Researcher: What does the starting design look like on its target, a polymerase nucleotidyl transferase domain-containing protein from Mesotoga?

The target sequence is: MQSLDKILSVLKDEMPYFRLRYQIESLRVFGSYARGEQNKESDLDLLVRFEENANLTLIDYIDLRNELSSLLSVKIDLVDESTLKPLIGEHILREAIEI

The starting nanobody (VHH) is: QLQLQESGPGLVKPSETLSLTCTVSGGSIRTGFVAWSWIRQPPGKGLEWIGHIFYFGITGYNPSLENRVTISVDTSKNQFSLKLSSVTAADTAVYYCARAVIQRGGGYLFDYRGQGTLVTVSS

Backbone model:
């Protein structure tokens, strides 16, 4: 189980690759890791926003999640910001930490 | 050319800690998207993944061993290490260090492996 600070540091270093490969505009951490409440079984919750004109397939989305999981050695729960419903989205955005 | 070499005691007493070091030469341990890994092969059995470490310190462990395993990295010495505590005869195996590259889509591919070192757990 890794600290939030370590996760953020690794992600910041590798973001140029992820931005180019997957057309990512922003990536944020939310959920138990953002609140400091994670345990060994916790997923790392990531909120992704893609570039306005991105044309990604479902396979690309799955590949992104899997590459992040491999890099960070943790199960990733990847949420697309564009799919958030208003009330749930507001809560997530309040706690989210930008990478 | 990248080479990996295991070193450490070949005989360990039951209940003690098995400790091995892998020295990386011909390349840098500070390589992104690369998991520096330990695997083992007990006599007459298949390969078993023990765990890995990235040069920046993130580790992943086989759930069956995670309570007894510590993998660490010393980038200044271009080395990474394995400690396996509370060993029993079941831990007798040939131990290999290896490099695994993260592929597109998240899979691991081992592209370099050491020659292996036999560690026997015996009284």
């Amino acid at each position: 189980m890794q600290s939030l600070d370590k996760i953020l540091s690794v992600l910041k270093d590798e973001m140029p690759y992820f931005r180019l490969r997957y057309q990512i505009e922003s990536l944020r951490v939310f959920g138990s890791y953002a609140r400091g409440e994670q345990n060994k079984e916790s997923d790392l919750d990531l909120l992704v926003r893609f570039e306005e004109n991105a044309n990604l397939t479902l396979i690309d989305y799955i590949d992104l999640r899997n590459e992040l999981s491999s890099l960070l050695s943790v199960k990733i729960d990847l949420v697309d910001e564009s799919t958030l419903k208003p009330l749930i989205g507001e809560h997530i955005l309040r706690e989210a930490i930008e990478i | 050319q990248l080479q990996l070499q295991e070193s450490g005691p070949g005989l360990v007493k039951p209940s003690e800690t098995l400790s091995l070091t892998c020295t990386v030469s011909g390349g840098s341990i500070r390589t992104g998207f690369v998991a520096w890994s330990w695997i083992r092969q007990p006599p007459g059995k298949g390969l078993e993944w023990i765990g890995h470490i990235f040069y920046f310190g993130i580790t992943g462990y086989n759930p069956s061993l995670e309570n007894r395993v510590t993998i660490s990295v010393d980038t200044s010495k271009n080395q990474f290490s394995l400690k396996l505590s509370s060993v029993t005869a079941a831990d007798t195996a040939v131990y290999y260090c290896a490099r695994a590259v993260i592929q597109r889509g998240g899979g691991y591919l081992f592209d370099y492996r050491g020659q292996g070192t036999l560690v026997t757990v015996s009284s």

Modeller: Every structure and effect here is predicted, with no binding measurements behind it. Numbering is sequential along each chain, not an antibody scheme.

The nanobody sits on a mostly helical surface. Its CDR1 residue Phe33 rests against target Glu14, Tyr17, Phe18 and Leu71. Binder Phe54, Phe56 and Ile102 also gather around that leucine, while binder Ile58 lies against target Gln2, Lys6, Val10 and Leu72. CDR2 and CDR3 add hydrogen bonds. Each round ranks a variant against the parent, meaning the best design so far.

Researcher: How does the binder change Phe54Ser, in CDR2, fare?

Modeller: The variant is expected to be a much weaker binder. Phe54 covers part of target Leu71, and with serine no reliable pose emerges. A small polar side chain probably cannot replace the ring's hydrophobic surface. The parent stays.

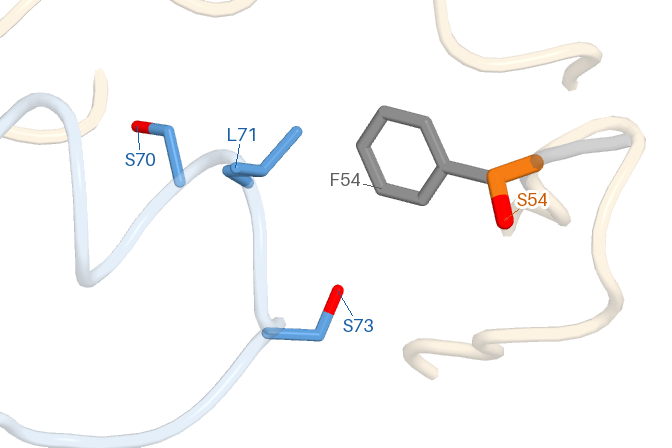
Phe54Ser overlaid on the parent's pose near target Ser70, Leu71 and Ser73, with the old side chain gray, the new one orange and target residues blue. Only one of the repeated predictions is pictured each time, with dashes for its possible hydrogen bonds; the text goes by what most predictions agree on, which may be fewer bonds.

Researcher: And Phe56Tyr, in the same loop?

Modeller: It is strongly disfavored by the calculation. Phe56 touches target Val10 and Leu71 and makes a backbone hydrogen bond to target Lys6. The variant cannot be placed with confidence. Tyrosine keeps the ring, so its hydroxyl may be costly in these nonpolar surroundings.

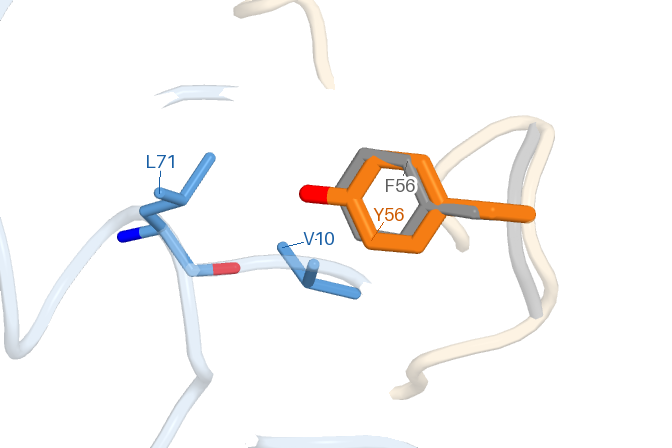
Phe56Tyr overlaid on the parent's pose, with target Val10 and Leu71.

Researcher: What about His52Ser, also in CDR2?

Modeller: The predicted effect is large and negative. His52 hydrogen-bonds to target Ser73, whereas the variant has no dependable pose. Serine can form hydrogen bonds too, but may be too short to reach this partner.

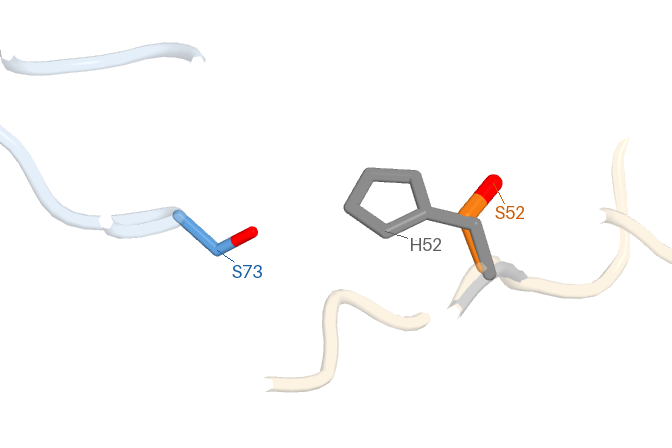
His52Ser on the parent's pose, beside target Ser73.

Researcher: Back at position 54, what does Phe54Tyr do?

Modeller: It is predicted to be very harmful. The parent's contact with target Leu71 gives way to an uncertain placement. Serine and tyrosine differ greatly in size but both carry a hydroxyl, which suggests that this position prefers a wholly nonpolar side chain.

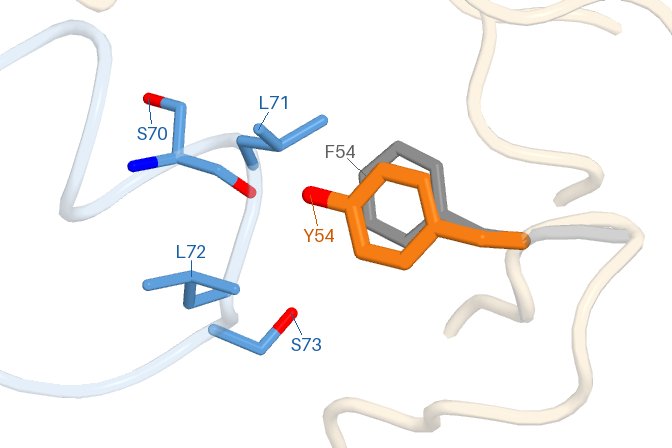
Phe54Tyr on the parent's pose, with target Ser70, Leu71, Leu72 and Ser73.

Researcher: How does Gly105Arg, in CDR3, compare?

Modeller: This variant is expected to be a far weaker binder. The glycine backbone hydrogen-bonds to target Asn66 and Glu67. Arginine might seem a good match for that glutamate, yet no convincing pose results. The loop may need glycine's small size or backbone freedom to approach the helix.

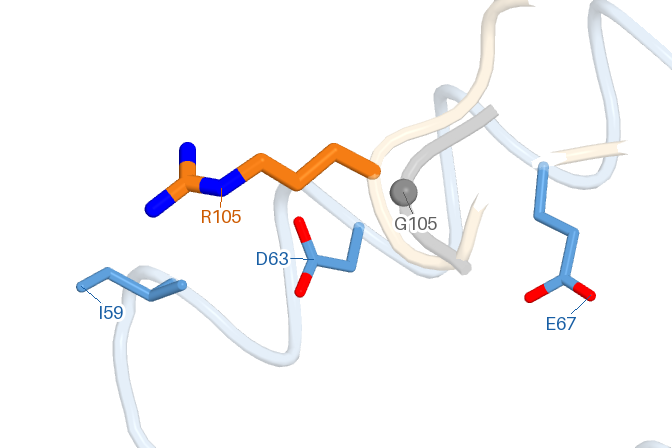
Gly105Arg with target Ile59, Asp63 and Glu67.

Researcher: And Ile102Leu, in that same loop?

Modeller: The calculation strongly disfavors it. Ile102 nestles against target Ser70 and Leu71, while leucine leaves the binder's position unresolved. The two are isomers of similar hydrophobicity, so shape is the likely issue: isoleucine branches at the beta carbon, leucine one carbon farther out.

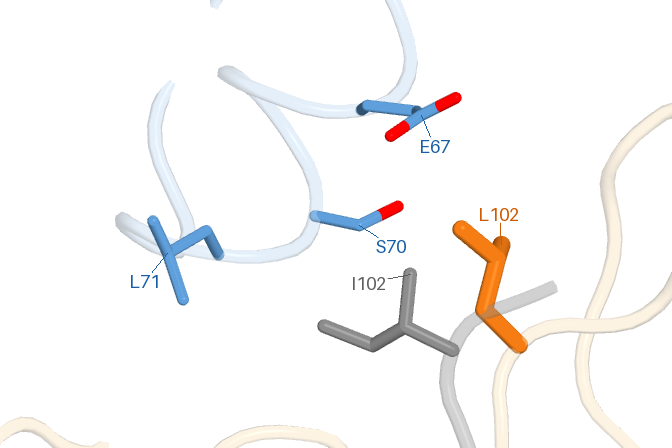
Ile102Leu on the parent's pose, near target Glu67, Ser70 and Leu71.

Researcher: What happens with Gly57Thr in CDR2?

Modeller: Its predicted effect is sharply negative. Gly57 only grazes target Gln2 and Lys6, and the variant has no trustworthy pose. Such faint contacts do not explain the loss, though the turn may need a backbone shape that threonine resists.

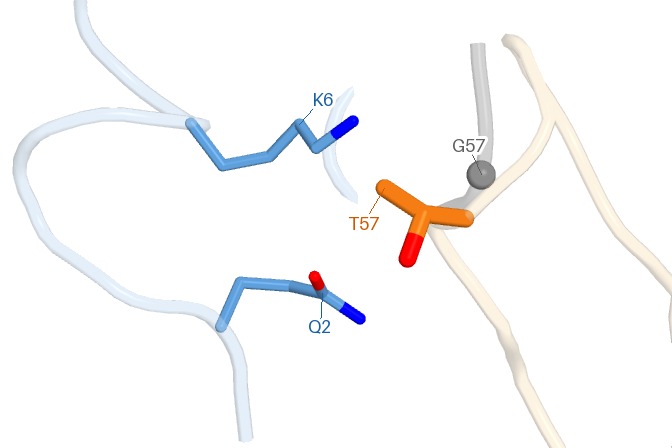
Gly57Thr on the parent's pose, with target Gln2 and Lys6.

Researcher: And Gly60Asp, farther along CDR2?

Modeller: That is predicted to be highly harmful. Gly60 just brushes target Ser73, and with aspartate the docking becomes uncertain. There may be too little room for a charged side chain, but the contacts do not establish that.

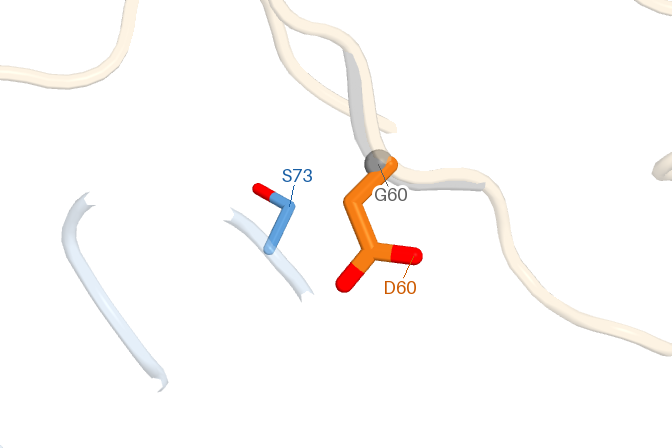
Gly60Asp on the parent's pose, beside target Ser73.

Researcher: What about Thr59Arg next door?

Modeller: It is heavily disfavored by the calculation. Thr59 scarcely meets target Gln2 and Ser73, and the arginine variant cannot be positioned reliably. The contacts leave this result unexplained. The starting design is still the parent.

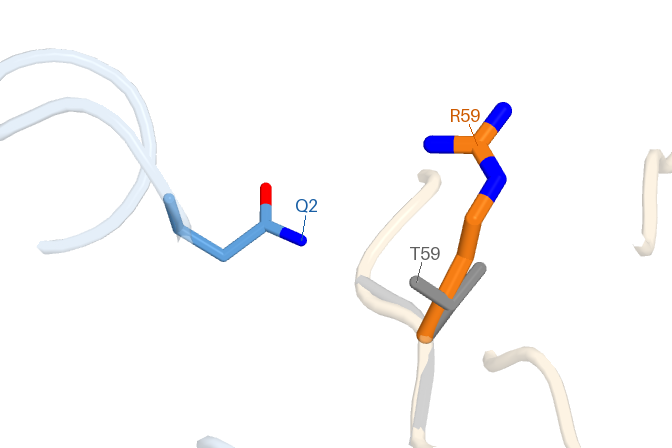
Thr59Arg on the parent's pose, near target Gln2.

Researcher: How does Phe33Trp, in CDR1, fare?

Modeller: The variant is expected to be a much stronger binder, and it becomes the parent. Tryptophan keeps phenylalanine's contacts with target Glu14, Tyr17, Phe18 and Leu71, extends to target Glu67, and adds a hydrogen bond to Glu14. The indole plausibly suits this mixed patch because it offers a broad face to the hydrophobic residues and an NH donor to the glutamate.

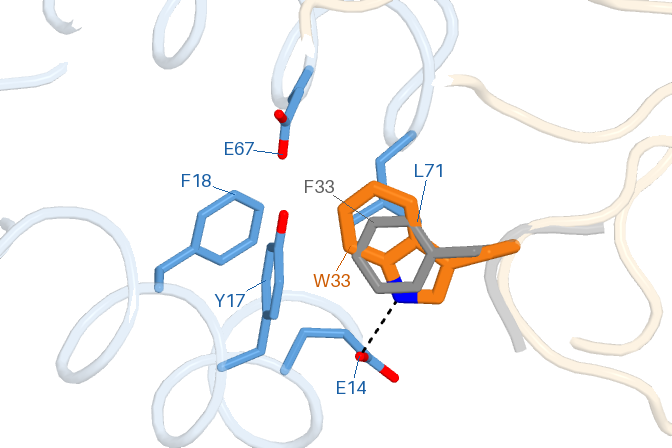
Phe33Trp among target Glu14, Tyr17, Phe18, Glu67 and Leu71.

Researcher: With Trp33 carried forward, what does Arg104Tyr in CDR3 do?

Modeller: The predicted effect is strongly negative. Arg104 lies close to target Arg21, so removing its charge might seem to relieve repulsion, yet tyrosine yields no credible pose. That contact cannot explain the outcome. A nearby like charge does not by itself make a residue replaceable.

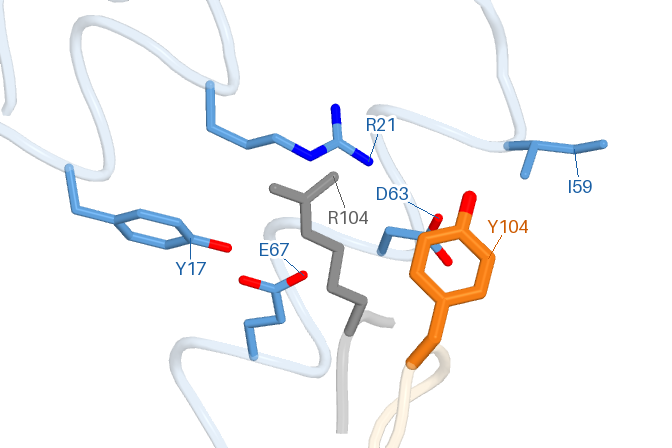
Arg104Tyr on the parent's pose, with target Tyr17, Arg21, Ile59, Asp63 and Glu67.

Researcher: And Tyr108Leu, also in CDR3?

Modeller: It is predicted to be harmless but brings no clear gain, so the parent keeps tyrosine. Tyr108 leans on target Ser70 and hydrogen-bonds to its backbone, whereas leucine makes no lasting contact. Those interactions apparently contribute little overall.

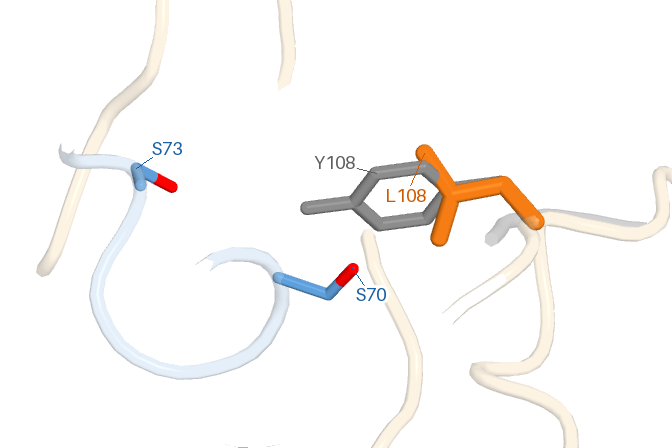
Tyr108Leu near target Ser70 and Ser73.

Researcher: What about Gly32Arg in CDR1?

Modeller: This change is predicted to be helpful and joins Trp33 in the parent. Glycine has no persistent contact with the target, while arginine forms a salt bridge with target Glu14. Its long, positively charged side chain probably helps by engaging the same acidic residue that Trp33 already holds.

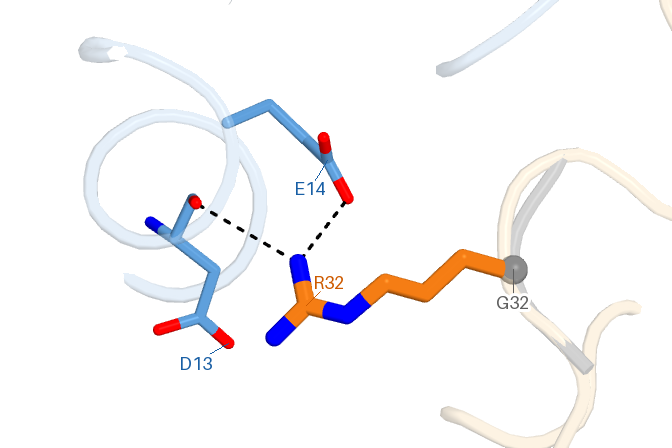
Gly32Arg near target Asp13 and Glu14.

Researcher: How does Arg32Tyr compare with that parent?

Modeller: It is expected to be a far weaker binder, so Arg32 stays. Neutral tyrosine cannot make the salt bridge to target Glu14, and the variant's placement is unreliable. Glycine supports a pose without that bridge, so the ring's bulk may be an additional problem.

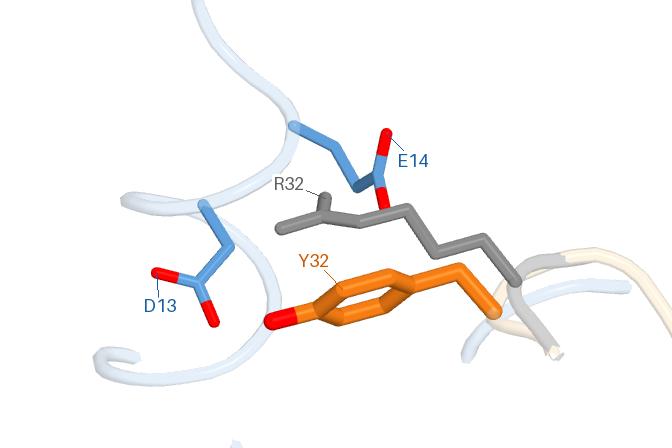
Arg32Tyr on the parent's pose, with target Asp13 and Glu14.

Researcher: And Phe56Thr, back in CDR2?

Modeller: The calculation disfavors it by a wide margin. In this parent Phe56 rests on target Val10, and with threonine no clear pose emerges. Threonine is smaller and more polar. Taken with the tyrosine result, this suggests a need for a large side chain without a hydroxyl.

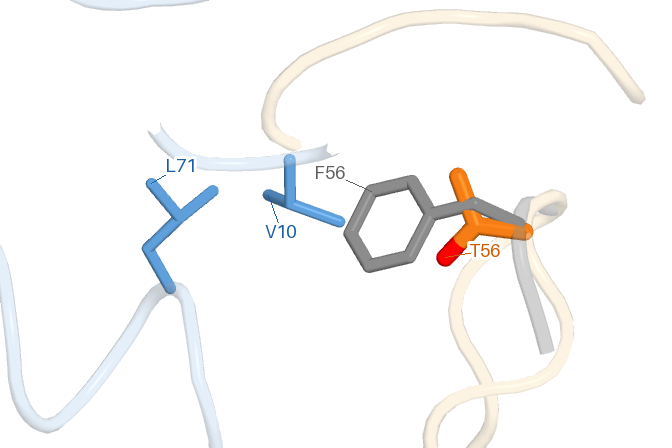
Phe56Thr on the parent's pose, near target Val10 and Leu71.

Researcher: What does Ile102Val do in CDR3?

Modeller: The predicted effect is about neutral, and the parent keeps isoleucine. Valine retains the contact with target Ser70 but loses target Leu71. Elsewhere, binder Asn67 gains a hydrogen bond to target Lys40. Valine shares isoleucine's beta branch, which may be why it is tolerated where leucine, in an earlier parent, is not.

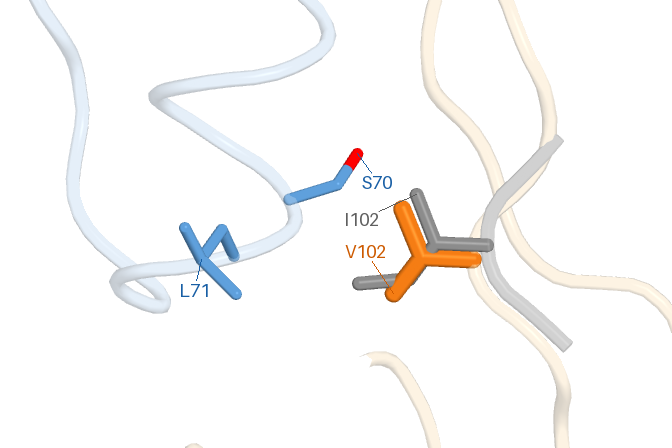
Ile102Val beside target Ser70 and Leu71.

Researcher: How does Phe54Tyr fare with Arg32 and Trp33 present?

Modeller: It is again predicted to be very harmful, and Phe54 stays. Instead of meeting target Leu71, Tyr54 lies against target Thr57 and Leu58 and hydrogen-bonds to the latter's backbone. Binder Arg104 also leaves the vicinity of target Arg21. This points to a different pose, in which the new hydrogen bond apparently does not make up for the original fit.

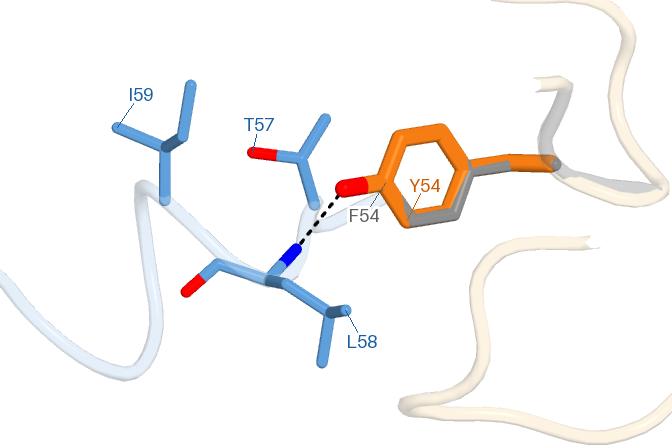
Phe54Tyr with the parent laid onto the variant's pose, near target Thr57, Leu58 and Ile59.

Researcher: Which variant ranks highest overall?

Modeller: The one carrying Gly32Arg/Phe33Trp: QLQLQESGPGLVKPSETLSLTCTVSGGSIRTRWVAWSWIRQPPGKGLEWIGHIFYFGITGYNPSLENRVTISVDTSKNQFSLKLSSVTAADTAVYYCARAVIQRGGGYLFDYRGQGTLVTVSS

It is expected to be a much stronger binder than the start, and its interface is predicted with confidence. Both changed residues engage target Glu14. The model also shows a salt bridge from binder framework residue Glu66 to target Lys40, whose contribution no round isolates.

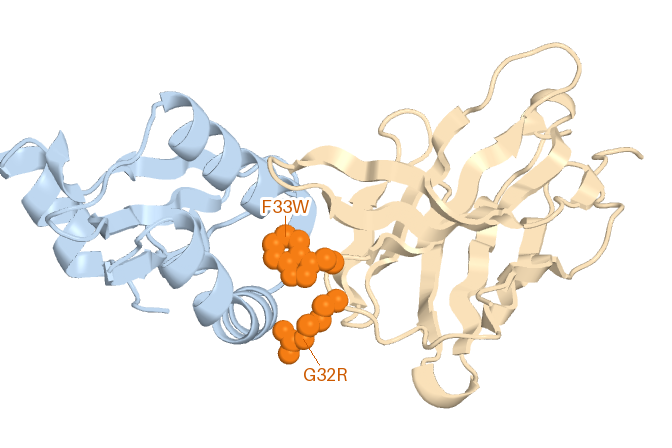
The whole final complex, with the target pale blue, the binder pale orange and the Gly32Arg/Phe33Trp side chains as orange spheres.

Researcher: So what does this target want from a binder?

Modeller: The predictions favor a large aromatic with a hydrogen-bond donor at binder position 33, spanning target Glu14, Tyr17, Phe18 and Leu71, and a positively charged arginine at 32 to pair with that glutamate. They favor nonpolar phenylalanine rings at binder positions 54 and 56, against target Leu71 and Val10 respectively, and histidine at 52 to reach target Ser73. In CDR3, they prefer a beta-branched hydrophobic residue at 102, arginine over tyrosine at 104, and glycine at 105, whose backbone bonds to target Glu67. Binder position 108 is more forgiving, accepting leucine as well as tyrosine.

On the binder, the predictions argue against hydroxyl-bearing replacements at 54 and 56, serine at 52, leucine at 102 and tyrosine at 32. They also disfavor the larger side chains tried at Gly57, Thr59, Gly60 and Gly105, so a small residue with little side-chain contact should not be assumed to mark free space.